# Mutations in a minibinder designed against ribosome-binding factor A

The target was bacterial ribosome-binding factor A.

Target sequence: MAEYKRSQRVADLLQRVIAELLYRRVRDPRLARVTITGVDVTPDLRMARVYYCFVGTDEEKAPVADALERAKGFIRREVGLRVHLRYTPELVFHYDTSFEYSEKIDHLLRELRHDE

Starting binder sequence: MKELEKLLKKLKELEVKLNKNKKNKKEVKEIYKEVGEIKKEIKKEFDKFMENPPEDEEDMENFVKMVQKLQIDIVELMRKAKKLLQ

The two are predicted to dock like this:
């Protein structure tokens, strides 16, 4: 079995566990609006890139990021309790820009208006 | 909750529409517009939820799970549509 399959299996497990933690264990309403859209784990299994989007406006982007950073320790601890790895990966949260693409398309449509 | 289920059904219809119109640039652009409207409706329902959350913990969890599914489905649909416009 290819080595990349281990990191992918860990990534899939982390995505499921973190998503469950967000809706079951976290009481911060800013985090209720967060969705985990993907996880990438480094080959050495020491870091996990956790991609997210949320329900809200651009003005709420920074407060949501702050809420995730404040919850990071709790989330990592709970992950460690549920995922029996030699050591729990460090979590780094990244906003998933795919969710904003509809606004970018409006810009592109304006530029393409002259294709009569 | 009923409103969110309606939105999920609409997203599934948009996915089917996208698959059938892969080379129709105008239809792909219309789908993006419809996703934008769905995002506005999700926010509207979420704001209602925050102002008057259900007392039952299971109802709260089900609401959050549905929002998460809608957002994942939106991201997946938009990633697919982006590839078609490139």
């Amino acid at each position: 079995m290819a080595e990349y399959k281990r990191s992918q299996r860990v990534a899939d497990l982390l995505q499921r566990v973190i998503a469950e933690l967000l809706y079951r264990r976290v009481r911060d309403p800013r985090l209720a609006r967060v969705t985990i859209t993907g996880v990438d784990v480094t080959p050495d299994l020491r870091m996990a890139r956790v991609y997210y989007c949320f329900v809200g406006t651009d003005e709420e982007k920074a407060p949501v990021a702050d809420a995730l950073e404040r919850a990071k320790g709790f989330i990592r601890r709970e992950v460690g309790l549920r995922v029996h790895l030699r050591y729990t990966p460090e979590l780094v949260f990244h906003y998933d820009t795919s969710f904003e693409y509809s606004e970018k398309i409006d810009h592109l449509l304006r530029e393409l208006r002259h294709d009569e | 909750m009923k409103e969110l289920e309606k939105l999920l059904k609409k997203l599934k219809e948009l996915e089917v529409k996208l698959n059938k119109n892969k080379k129709n640039k105008k239809e792909v652009k219309e789908i993006y517009k419809e996703v934008g409207e769905i995002k506005k409706e999700i926010k509207k329902e979420f704001d209602k939820f925050m102002e008057n959350p259900p007392e039952d913990e299971e109802d709260m969890e089900n609401f959050v799970k549905m929002v998460q599914k809608l957002q994942i489905d939106i991201v997946e649909l938009m990633r697919k549509a982006k590839k078609l416009l490139q």

All structures and mutation effects were predicted by computation, and none was measured experimentally.

## p.Ile72Glu

The predicted interaction between the target and the p.Ile72Glu variant suffered severely relative to the starting design. Ile72, in the binder's third helix, had rested against Thr35 on a target strand, whereas the glutamate variant could not be placed reliably. Burying a carboxylate at a nonpolar contact probably cost too much desolvation. The starting design was retained.

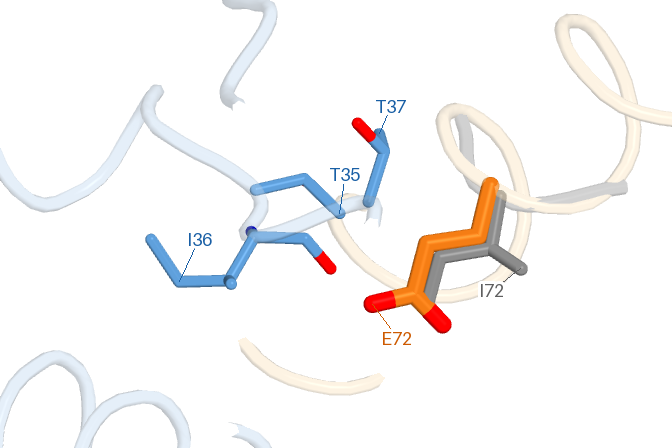
Binder mutation p.Ile72Glu is overlaid on the earlier design's pose near target Thr35, Ile36 and Thr37, with the old side chain gray, the new one orange and target residues blue. These views use one predicted model apiece and draw its polar contacts as dashes; the discussion ignores those that don't recur across predictions.

## p.Leu85Met

In the models, p.Leu85Met looked like neither a better nor a worse binder than the starting design. At this position near the end of helix 3, neither leucine nor methionine made a persistent target contact, which may explain the indifference. Leucine was kept.

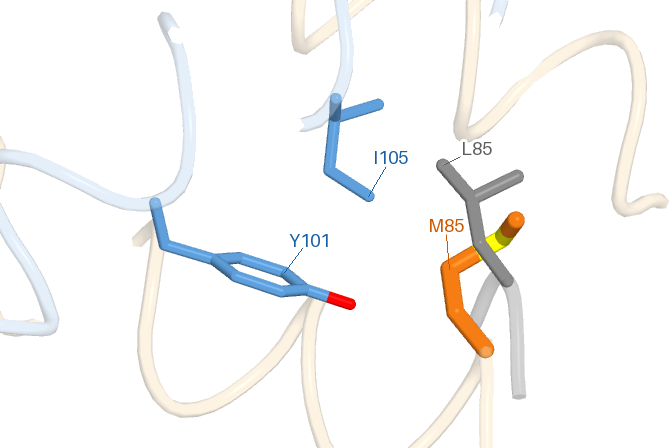
Binder mutation p.Leu85Met is shown with target Tyr101 and Ile105.

## p.Lys43Met

The predicted affinity of p.Lys43Met sank below that of the starting design. Lys43, in helix 2, had lain along the target loop of Val55, Gly56 and Thr57, but methionine reached only Val55 and Gly56. A side chain with a polar end may be better suited to this loop and its backbone groups. The mutation was dropped.

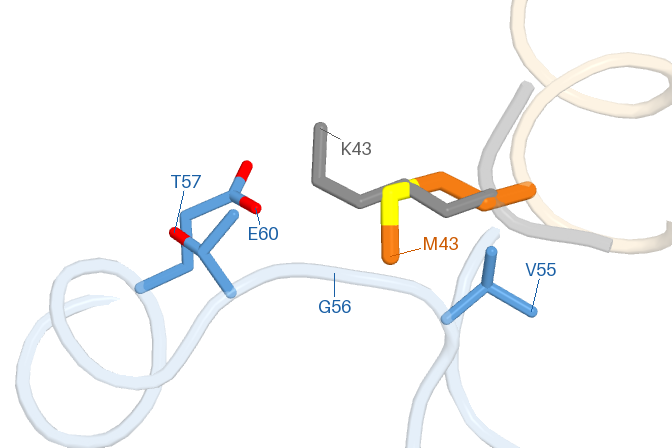
Binder mutation p.Lys43Met is shown with target Val55, Gly56, Thr57 and Glu60.

## p.Met78Phe

The modelled interaction with the target benefited from p.Met78Phe. In helix 3, methionine had contacted target Tyr101 and Ser102, while phenylalanine met Phe99 and Tyr101, suggesting that a rigid ring fitted this aromatic patch better. Elsewhere, binder Tyr32 gained a hydrogen bond to the target's Ser102 backbone, binder Glu57 formed a salt bridge with target Arg27, and binder Glu61 settled against target Arg24. This variant became the best design so far.

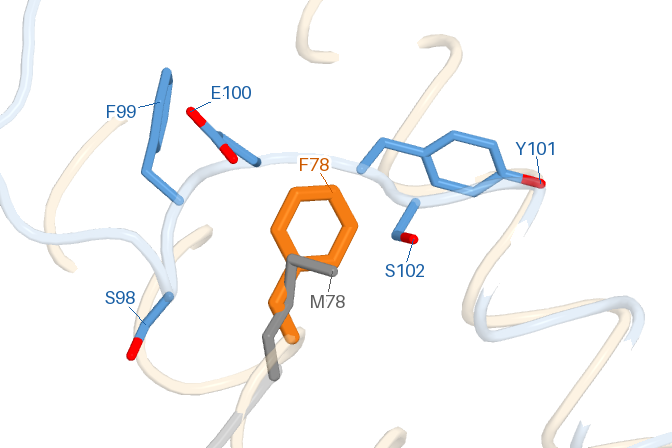
Binder mutation p.Met78Phe is shown with the target segment from Ser98 to Ser102.

## p.Gln68Met

The p.Gln68Met variant was predicted to be a much worse binder than the best design so far. Gln68, in helix 3, had hydrogen-bonded to the backbone of target Ala19 while touching Tyr23 and Thr35. With methionine, no dependable binding geometry emerged. Methionine is similar in size but lacks the amide, so the hydrogen bond was probably important. Glutamine was retained.

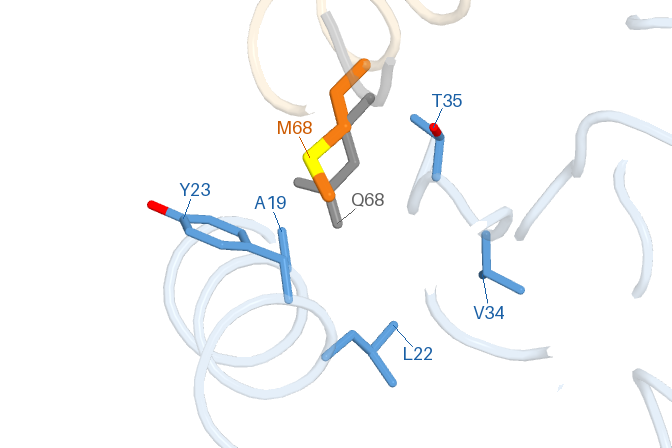
Binder mutation p.Gln68Met is shown with target Ala19, Leu22, Tyr23, Val34 and Thr35.

## p.Gln71Thr

The computed affinity of p.Gln71Thr rose above that of the best design so far. Gln71, in helix 3, had hydrogen-bonded to target Thr35 and also reached Cys53, Val55 and Phe99. Threonine kept only close contact with Thr35 and Phe99. However, binder Lys29 gained a salt bridge with target Asp106, and binder Val75 met target Ser98. A compact side chain may have let the helices seat more closely. The mutation was carried forward alongside p.Met78Phe.

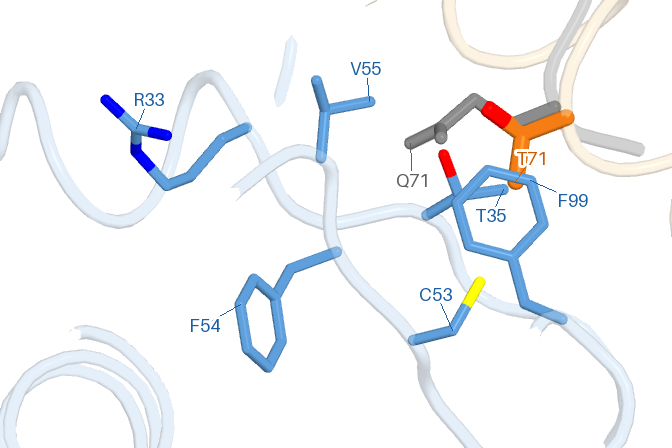
Binder mutation p.Gln71Thr is shown with nearby target residues, including Thr35, Cys53, Val55 and Phe99.

## p.Lys25Tyr

The predicted interaction suffered greatly with p.Lys25Tyr. Lys25, in helix 2, had only grazed target Leu109 and Leu112, and tyrosine made firmer contact with Leu109. Yet binder Lys29, Val64 and Gln68 lost contacts with target Asp106, Ala32 and Tyr23, respectively. The large ring may have shifted the binder, trading distant contacts for a local one. The mutation was discarded.

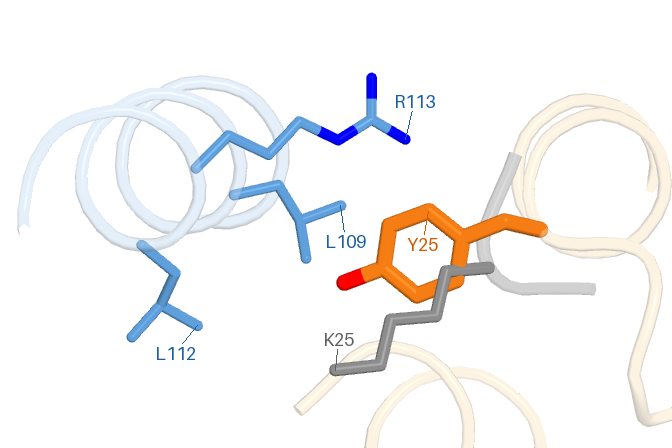
Binder mutation p.Lys25Tyr is shown with target Leu109, Leu112 and Arg113.

## p.Gly36Tyr

Computationally, p.Gly36Tyr looked no better or worse a binder than the best design so far. Gly36, in helix 2, had been at the fringe of target Tyr101, and tyrosine found no lasting partner. Binder Phe78 lost contact with target Glu100 and Tyr101, and binder Lys29 with target Asp106. The contacts did not explain why these losses were tolerated. Glycine was kept.

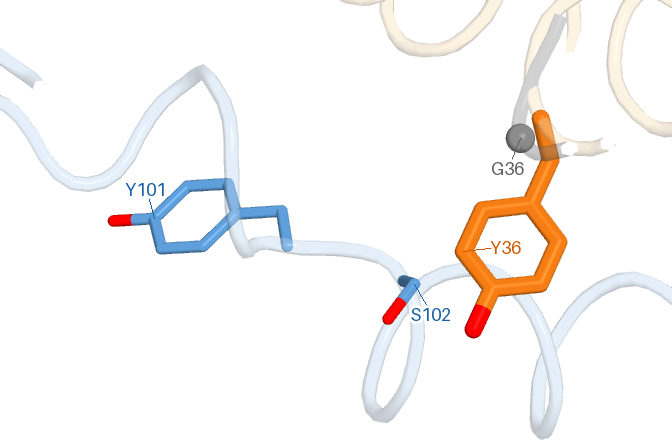
Binder mutation p.Gly36Tyr is shown with target Tyr101 and Ser102.

## p.Lys26Tyr

The predicted affinity of p.Lys26Tyr stayed level with that of the best design so far. Lys26, in helix 2, had placed its positive charge near target Arg113. Tyrosine removed that pairing and leaned on target Leu109, but such changes probably mattered little at the interface's edge. The mutation was not adopted.

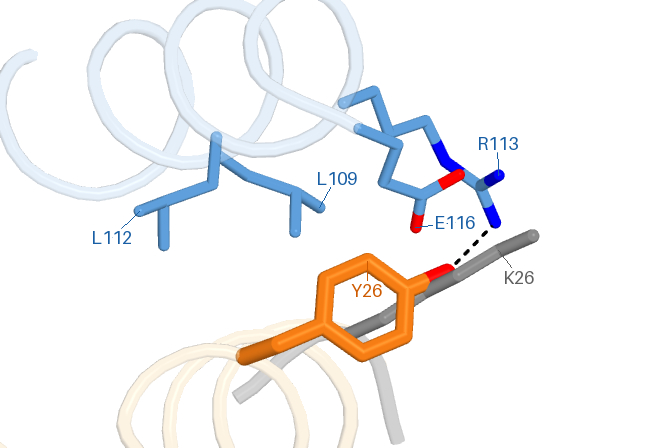
Binder mutation p.Lys26Tyr is shown with target Leu109, Leu112, Arg113 and Glu116.

## p.Ile74Phe

The modelled interaction between the target and p.Ile74Phe suffered heavily. Ile74, in helix 3, had sat against target Phe99, and the phenylalanine variant yielded no trustworthy complex. Although a ring had been favorable at binder position 78, there was probably too little room for one on this side of Phe99. Isoleucine was retained.

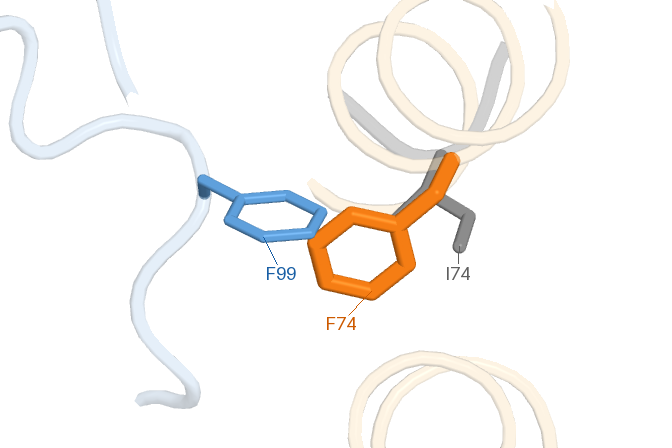
Binder mutation p.Ile74Phe is overlaid on the earlier design's pose beside target Phe99.

## p.Tyr32His

In the predictions, p.Tyr32His looked like a far worse binder than the best design so far. Both residues, in helix 2, touched target Tyr101 and Ser102 and hydrogen-bonded to the Ser102 backbone, but only tyrosine reached Ile105. Binder Lys82 exchanged a hydrogen bond to the target's Glu100 backbone for contact with Tyr101, while binder Phe78 and Lys29 lost contacts with target Glu100 and Asp106, respectively. The smaller, more polar ring probably covered this surface poorly. Tyrosine was kept.

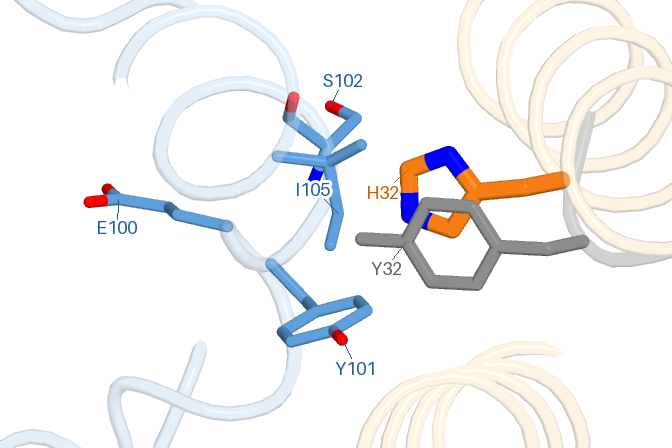
Binder mutation p.Tyr32His is shown with target Glu100, Tyr101, Ser102 and Ile105.

## p.Thr71Val

The computed affinity of p.Thr71Val remained about equal to that of the best design so far. Valine, like threonine, contacted target Thr35 and Phe99, although binder Lys29 no longer lay against target Asp106. The two residues share a small, branched shape, which appeared to matter more here than the hydroxyl group. Threonine stayed.

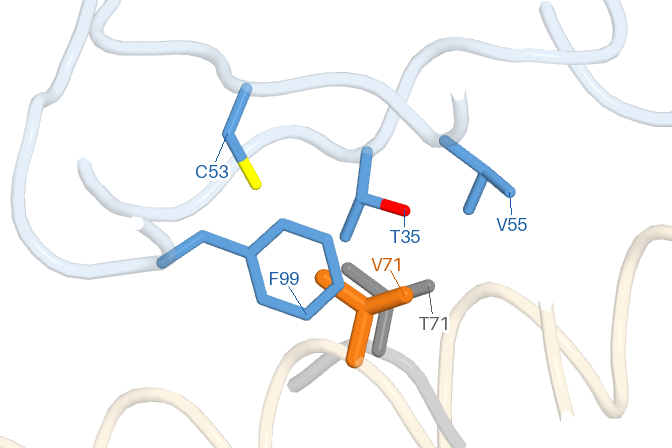
Binder mutation p.Thr71Val is shown with target Thr35, Cys53, Val55 and Phe99.

## p.Val64Ile

The predicted interaction suffered sharply with p.Val64Ile. Val64, in helix 3, had fitted against target Tyr23 and Ala32, whereas isoleucine touched only Tyr23. Binder Gln68 also lost its hydrogen bond to the target's Ala19 backbone, and binder Lys29 and Val75 lost contacts with target Asp106 and Ser98, respectively. The extra carbon may have wedged the helix away from a tight site. Valine was retained.

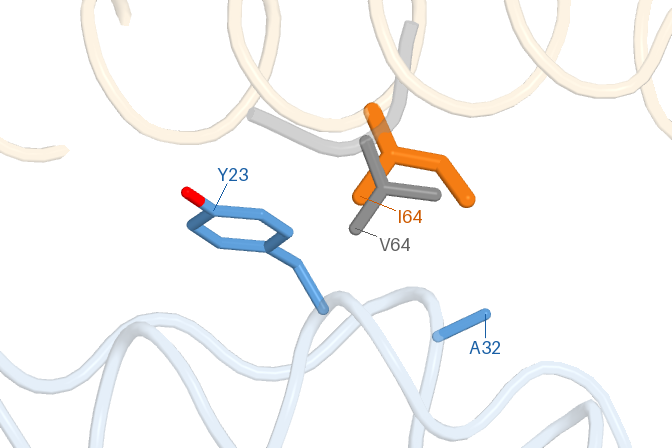
Binder mutation p.Val64Ile is shown with target Tyr23 and Ala32.

## p.Lys29Ala and p.Lys43Gln

The variant combining p.Lys29Ala and p.Lys43Gln, both in helix 2, was predicted to be a better binder than the best design so far. Ala29 kept contact with target Leu109 but gave up Ile105 and the salt bridge with Asp106. Gln43 stayed against target Val55 and replaced simple contact with Gly56 by a hydrogen bond to its backbone.

Elsewhere, binder Lys26 gained contact with target Leu112 and a salt bridge with Glu116, and binder Glu30 met target Leu109, while binder Phe78 and Lys82 lost their links to target Glu100. Alanine may have allowed a closer approach to the target helix, and the amide may have suited the loop, but neither contribution was isolated. Both mutations were carried forward.

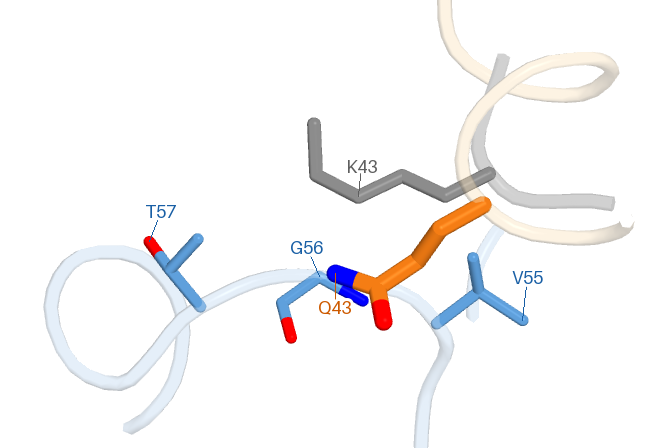
Binder mutation p.Lys43Gln is shown with target Val55, Gly56 and Thr57.

## p.Lys26Leu

The predicted affinity of p.Lys26Leu held level with that of the best design so far. Leucine preserved contact with target Leu112 and Glu116, but lost Arg113 and the salt bridge with Glu116, while binder Lys25 moved against target Leu112. The bridge was probably worth little at this peripheral site. Lysine was kept.

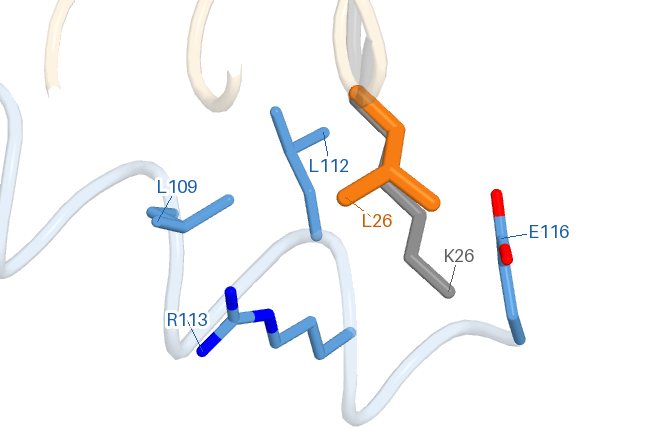
Binder mutation p.Lys26Leu is shown with target Leu109, Leu112, Arg113 and Glu116.

## p.Val67Ala

The modelled interaction suffered with p.Val67Ala. Val67, in helix 3, had brushed target Thr35 and Val55, and alanine retained only the faint Thr35 contact. A salt bridge appeared between binder Asp47 and target Arg33, while that between binder Glu57 and target Arg27 disappeared. Valine may have filled useful space despite its light contacts, and it was retained.

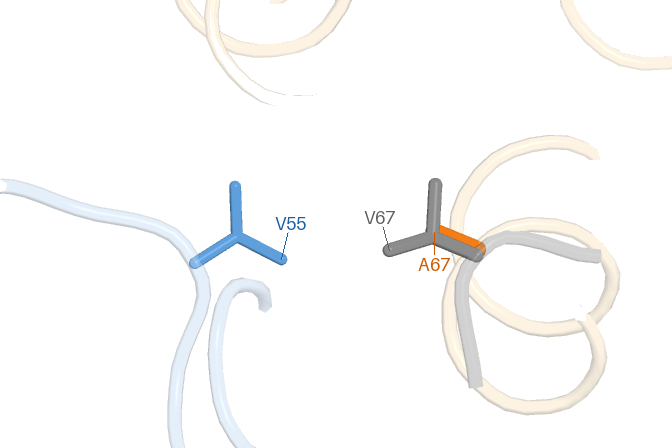
Binder mutation p.Val67Ala is shown with target Val55.

## p.Lys25His and p.Lys26Arg

The variant combining p.Lys25His and p.Lys26Arg looked, in the models, like neither a better nor a worse binder than the best design so far. His25, like lysine, only skimmed target Leu112. Arg26 kept the salt bridge with target Glu116 and added a hydrogen bond to the Leu112 backbone, but lost contact with Arg113. Binder Leu85 also lost contact with target Ile105. These small exchanges may have cancelled out, and neither mutation was adopted.

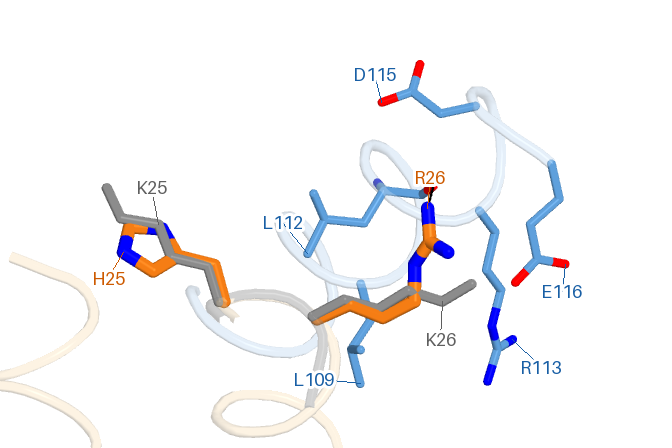
Binder mutations p.Lys25His and p.Lys26Arg are shown with target Leu109, Leu112, Arg113, Asp115 and Glu116.

## The resulting design

The best design overall carried p.Lys29Ala, p.Lys43Gln, p.Gln71Thr and p.Met78Phe. It was predicted to bind far better than the starting design, and its interface was modelled with confidence.

Final binder sequence: MKELEKLLKKLKELEVKLNKNKKNKKEVAEIYKEVGEIKKEIQKEFDKFMENPPEDEEDMENFVKMVQKLTIDIVELFRKAKKLLQ

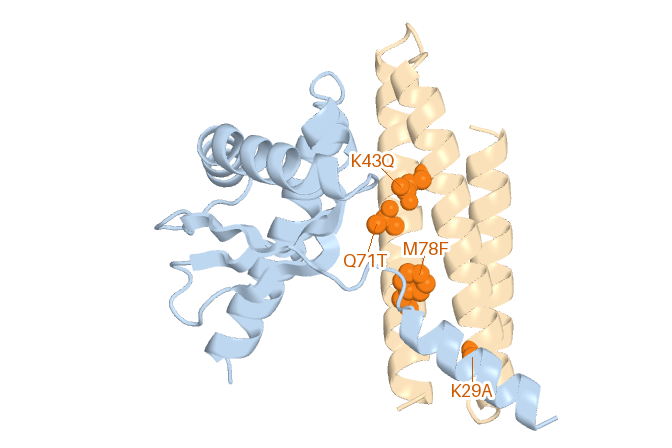
The whole final complex is shown with the target pale blue, the binder pale orange and side chains that differ from the start as orange spheres.

## What the predictions favored against this target

The predictions favored a closely fitted helix 3 across target Tyr23, Thr35 and Phe99. On the binder, this meant valine at positions 64 and 67, a hydrogen-bonding glutamine at 68, a small branched residue at 71, and isoleucine at 72 and 74. Aromatic residues were favored at binder position 78, against target Phe99 and Tyr101, and at 32, where tyrosine reached target Ile105.

In helix 2, alanine at 29 and glutamine at 43 were favored as a pair. Binder position 26 tolerated varied side chains, and the mutations tried at 36 and 85 made little predicted difference.

The models argued against added bulk at binder positions 64 and 74, tyrosine at 25, smaller residues at 32 and 67, a negative charge at 72, and methionine in place of the polar side chains at 43 and 68.